The target is a hydrolase from Bacillaceae.

Target sequence: MEKQVYTVSVAKREINANESNSPFEFRVVATEEEIDILREMFHLLDSHTFDTFVRAHVPFLQYHEDRENDQYDRQMIHIYGYIEQIGDERTREHIHSMNLSGG

Starting minibinder: NIIAAALAGLRYVRKHVKGDDSFDKAAVNLMKLLFLFIEELPDEYEELAESEDVDDEELEEIREELRYYVERFQYIFELFKRRVERRKKKKKKR

All structures here were modeled, and every binding outcome is a prediction drawn from those models rather than a measurement.

Round 1 put F23L and R82M into the starting binder, and predicted affinity went down. L23 still lay against the target's E33, E34 and I37, while M82 lost the arginine's faint contact with E33. Elsewhere, binder R83 lost its salt bridge to target E34 and binder S22 left target Y82, which may have outweighed some new packing. The starting design remained the current lead.

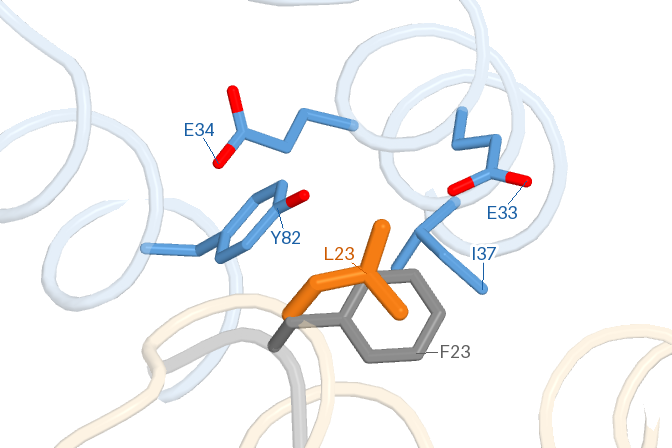
F23L near target E33, E34, I37 and Y82, with the old side chain gray, the new one orange and target residues blue. In every panel, a dashed line is a polar contact in that particular model; only those that persist from model to model count as bonds in the text.

Round 2 paired F23Q with E65A: a probable large impairment. The model could no longer place the binder with confidence. F23 had covered target I37 and E65 had hydrogen-bonded to target H48, so either a more polar residue at 23 or the missing bond could have been responsible.

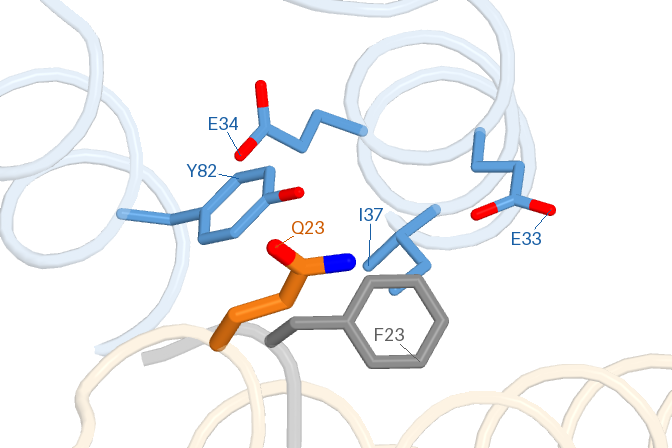
F23Q beside target E33, E34, I37 and Y82.

With L30E and Y69S in round 3, the binder was predicted to bind far worse, and no reliable pose emerged. L30 had nestled among the target's I37, E40, M41 and L44, a largely greasy patch with an acid of its own, and likely a poor home for glutamate. Serine also removed the ring that had reached target L44, S47 and T49.

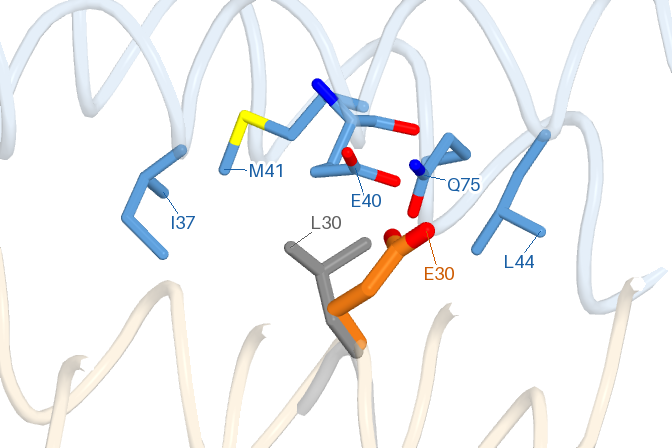
L30E laid onto the earlier design's pose, near target I37, E40, M41 and L44.

When round 4 applied A27G and E40K to the binder, modeled binding weakened sharply and the pose became uncertain. A27 had only grazed target I37, and binder E40 had no steady partner, so lost contacts explained little. Glycine may have destabilized the binder's second helix.

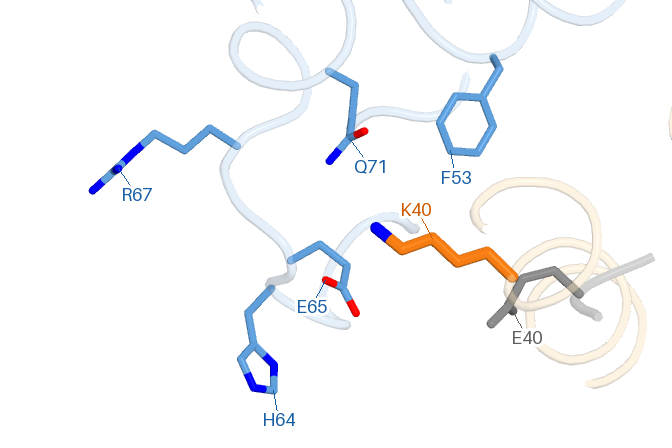
Binder E40K with target F53, H64, E65, R67 and Q71.

Round 5's variant, K15R with P42K, was a much weaker binder in the prediction, again without a dependable pose. Neither original residue had touched the target consistently, so the contacts offered no explanation.

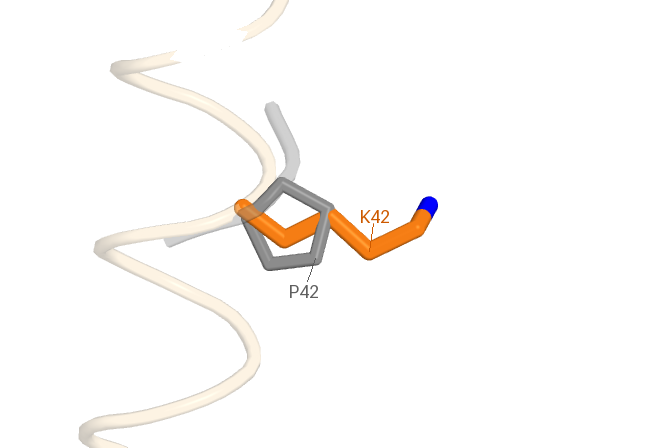
P42K laid onto the earlier design's pose, with no target residue close enough to draw.

Under S22P and L36K in round 6, predicted affinity went up. P22 kept the serine's contacts with target Y82 and Q85, while K36 gave up a marginal one with target Q71. Proline can steady the start of a helix and offers a nonpolar ring, and lysine suits an exposed position, so either might have helped. Both entered the current lead.

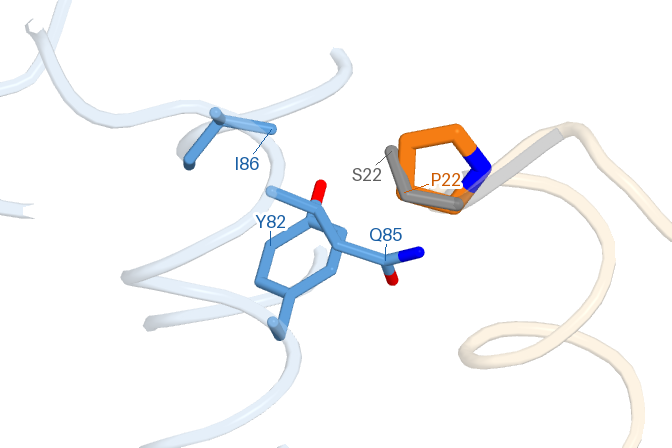
S22P beside target Y82, Q85 and I86.

Round 7 tried Y68W alone, a probable improvement. The tyrosine, on the binder's third helix, had scarcely reached target H43, whereas tryptophan lay against H43, L44 and S47. Its broader ring apparently covered surface that had gone unused. Binder R83 also picked up packing against target E33, and W68 was carried forward.

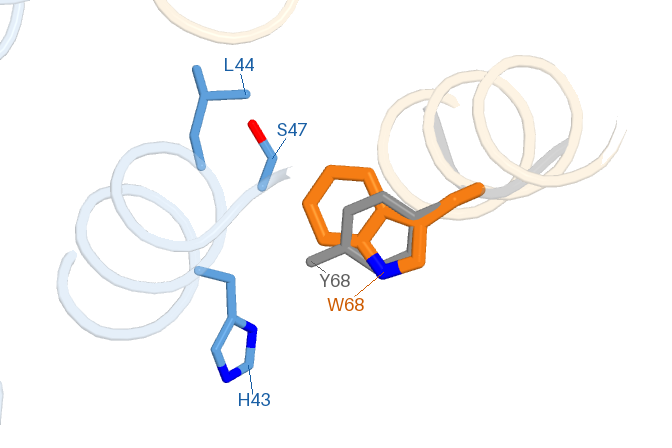
Y68W with target H43, L44 and S47, the old binder laid onto the new pose.

With E47M and R72N in round 8, the binder was expected to bind far worse, and the model found no convincing placement. Binder E47 had made no lasting contact, but R72 had formed a salt bridge with target E40. Asparagine is short and neutral, making the loss of that bridge the likelier cause.

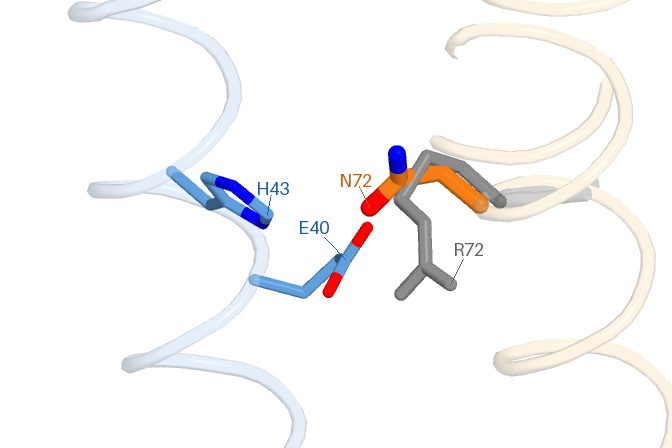
R72N near target E40 and H43.

When N29H was applied in round 9, predicted binding stayed about the same. Histidine rested on target H78, as asparagine had, and added a hydrogen bond to target Q75. Binder L34 and F37 gained packing too, yet none of this brought a clear benefit, and the mutation was not kept.

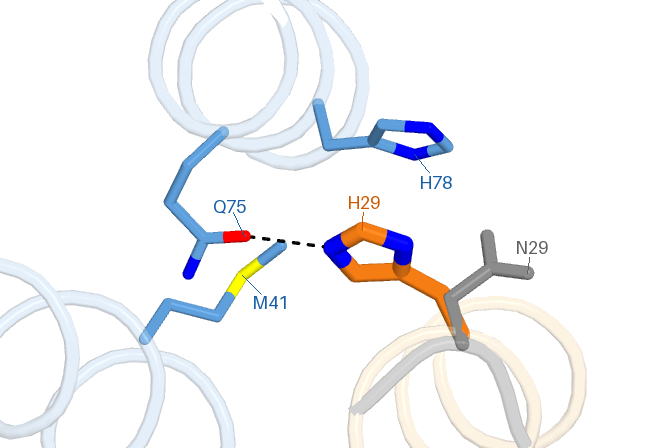
N29H among target M41, Q75 and H78.

Round 10 combined A26R and Y69F, giving a much weaker predicted binder than the current lead. R26 still met target Y82, but nearby, binder N29 lost touch with target H78, perhaps because arginine crowded a space suited to alanine. F69 traded the tyrosine's hydrogen bond to target T49 for simple packing. Neither mutation could be blamed alone.

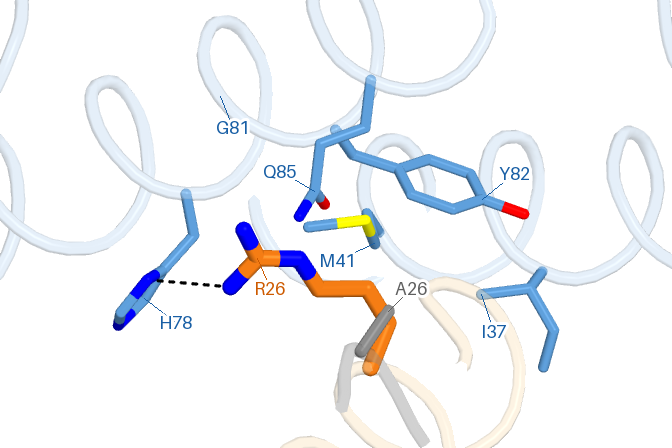
A26R near target I37, M41, H78, Y82 and Q85.

Under N29H and Y69V in round 11, computed affinity rose. H29 hydrogen-bonded to target Q75 and H78, and V69 packed against target T49 in place of the tyrosine's hydrogen bond. Binder L33 now reached target F50 and F53, and binder F37 also reached F53.

Since N29H alone had made little difference, valine probably supplied the gain, perhaps by letting those hydrophobic surfaces settle together. The T49 bond was evidently dispensable, which cast more suspicion on A26R in round 10. This pair joined the current lead.

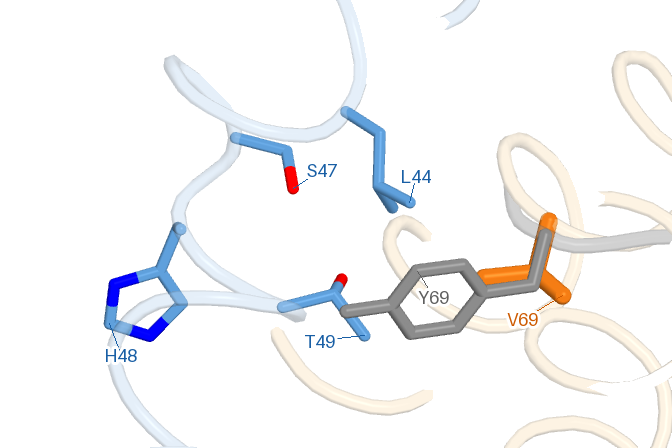
Y69V beside target L44, S47, H48 and T49.

Round 12 brought P22I and V69L, a probable impairment. I22 held on to target Y82 and Q85 but missed I86, which proline had been touching. L69 still met target T49, yet binder L33 lost F50 and F53. That fitted the idea that a compact residue at 69 allowed a closer approach, although losing proline could also have mattered. Both were dropped.

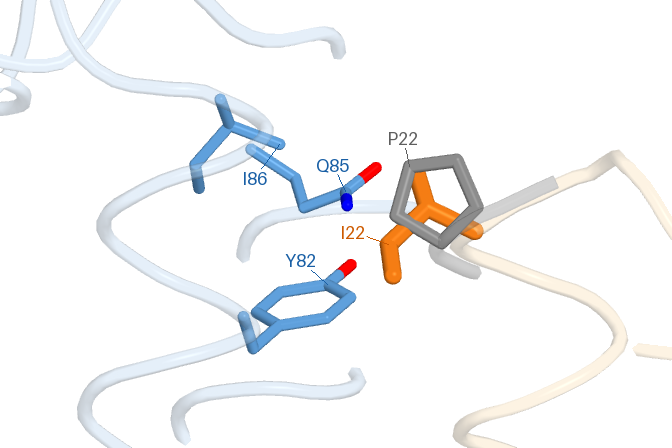
P22I beside target Y82, Q85 and I86.

With F23L and H29R in round 13, the binder was predicted to bind about equally well. L23 kept the phenylalanine's partners, and R29 stayed on target H78 without the histidine's hydrogen bonds. Other contacts shifted both ways: binder Y75 gained a hydrogen bond to target D36, while R83 again lost target E34. Leucine therefore seemed tolerable at 23 in this setting, but the current lead stood.

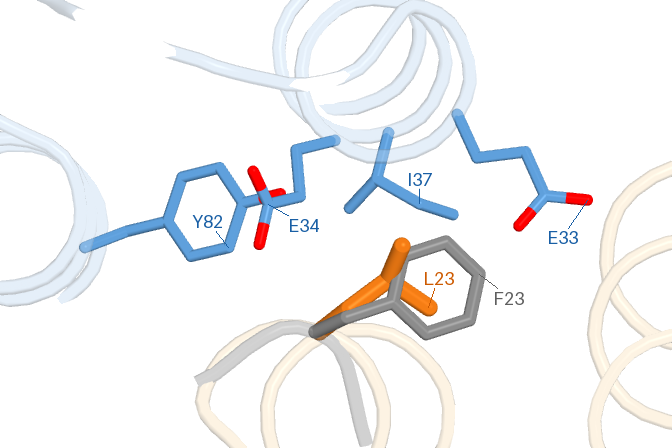
F23L near target E33, E34, I37 and Y82.

When round 14 introduced L30F and L33K, modeled binding weakened greatly. F30 exchanged target I37 for L44, and K33 kept L44 but lost F50 and F53. Binder H29 also lost its bond to target Q75, F37 left target T49, and binder D21 came close to the like-charged target E34. Extra bulk and a new charge in the hydrophobic center plausibly disturbed the whole helix's fit.

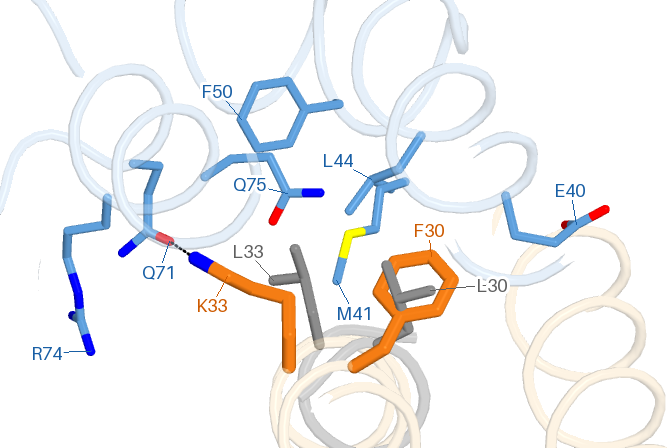
L30F and L33K among target E40, M41, L44, F50 and Q75.

In round 15, the variant carrying H29N and E40K was about as effective as the current lead in the prediction, and did not replace it. N29 kept its packing and hydrogen bond with target H78 but lost Q75. Binder K40 gave up only glancing contacts with target F53 and H57. This tolerance of E40K pointed toward A27G as the trouble in round 4, though the binder had changed since then.

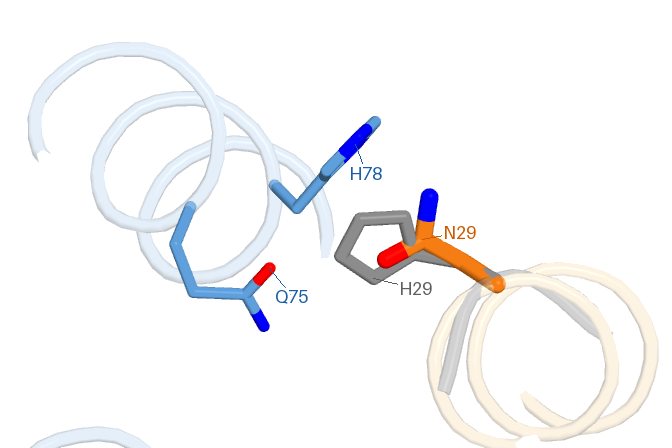
H29N beside target Q75 and H78.

Under R83F in round 16, predicted affinity fell. Arginine had formed salt bridges with target E33 and E34, whereas phenylalanine merely leaned on E33. Binder L79 gained contact with E33, and W68 lost target H43. A neutral ring probably could not replace a positive charge beside these acids, and R83 stayed.

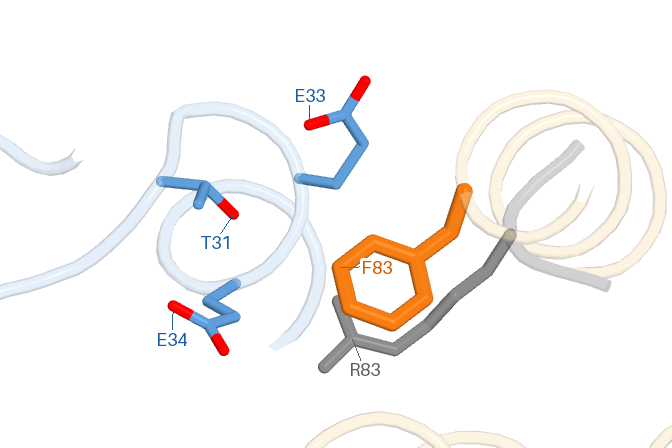
R83F near target T31, E33 and E34.

The best design overall came from round 11. It carried S22P, N29H, L36K, Y68W and Y69V, had a confidently modeled interface, and was predicted to bind far better than the start.

Final sequence: NIIAAALAGLRYVRKHVKGDDPFDKAAVHLMKLLFKFIEELPDEYEELAESEDVDDEELEEIREELRWVVERFQYIFELFKRRVERRKKKKKKR

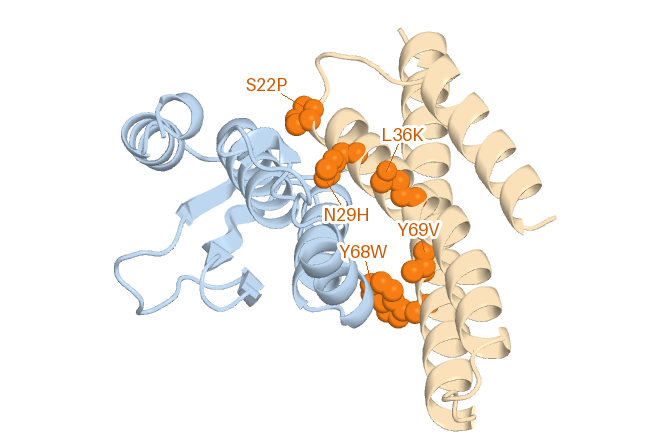
The whole final complex, with the target pale blue, the binder pale orange and side chains that differ from the start as orange spheres.

For this target, the predictions favor a hydrophobic face on the binder's second helix: F23 and L30 over target I37, and L33 and F37 against target F50 and F53. Near target Y82, they favor compact residues, with proline at 22 and alanine at 26. Position 29, beside target H78, appears flexible, accepting asparagine, histidine or arginine.

On the third helix, they favor a broad aromatic at 68 across target H43, L44 and S47, next to a small nonpolar residue such as valine at 69 on target T49. They also favor keeping the polar partners: binder E65 for target H48, R72 for target E40, and R83 and R86 for the acidic patch at target E33 and E34.

The predictions argue against removing those arginines, placing charges at 30 or 33, adding bulk at 26 or 30, or putting glycine at 27. Most of these warnings come from paired mutations, so the case for charge at 83, like that for tryptophan at 68, rests on firmer ground.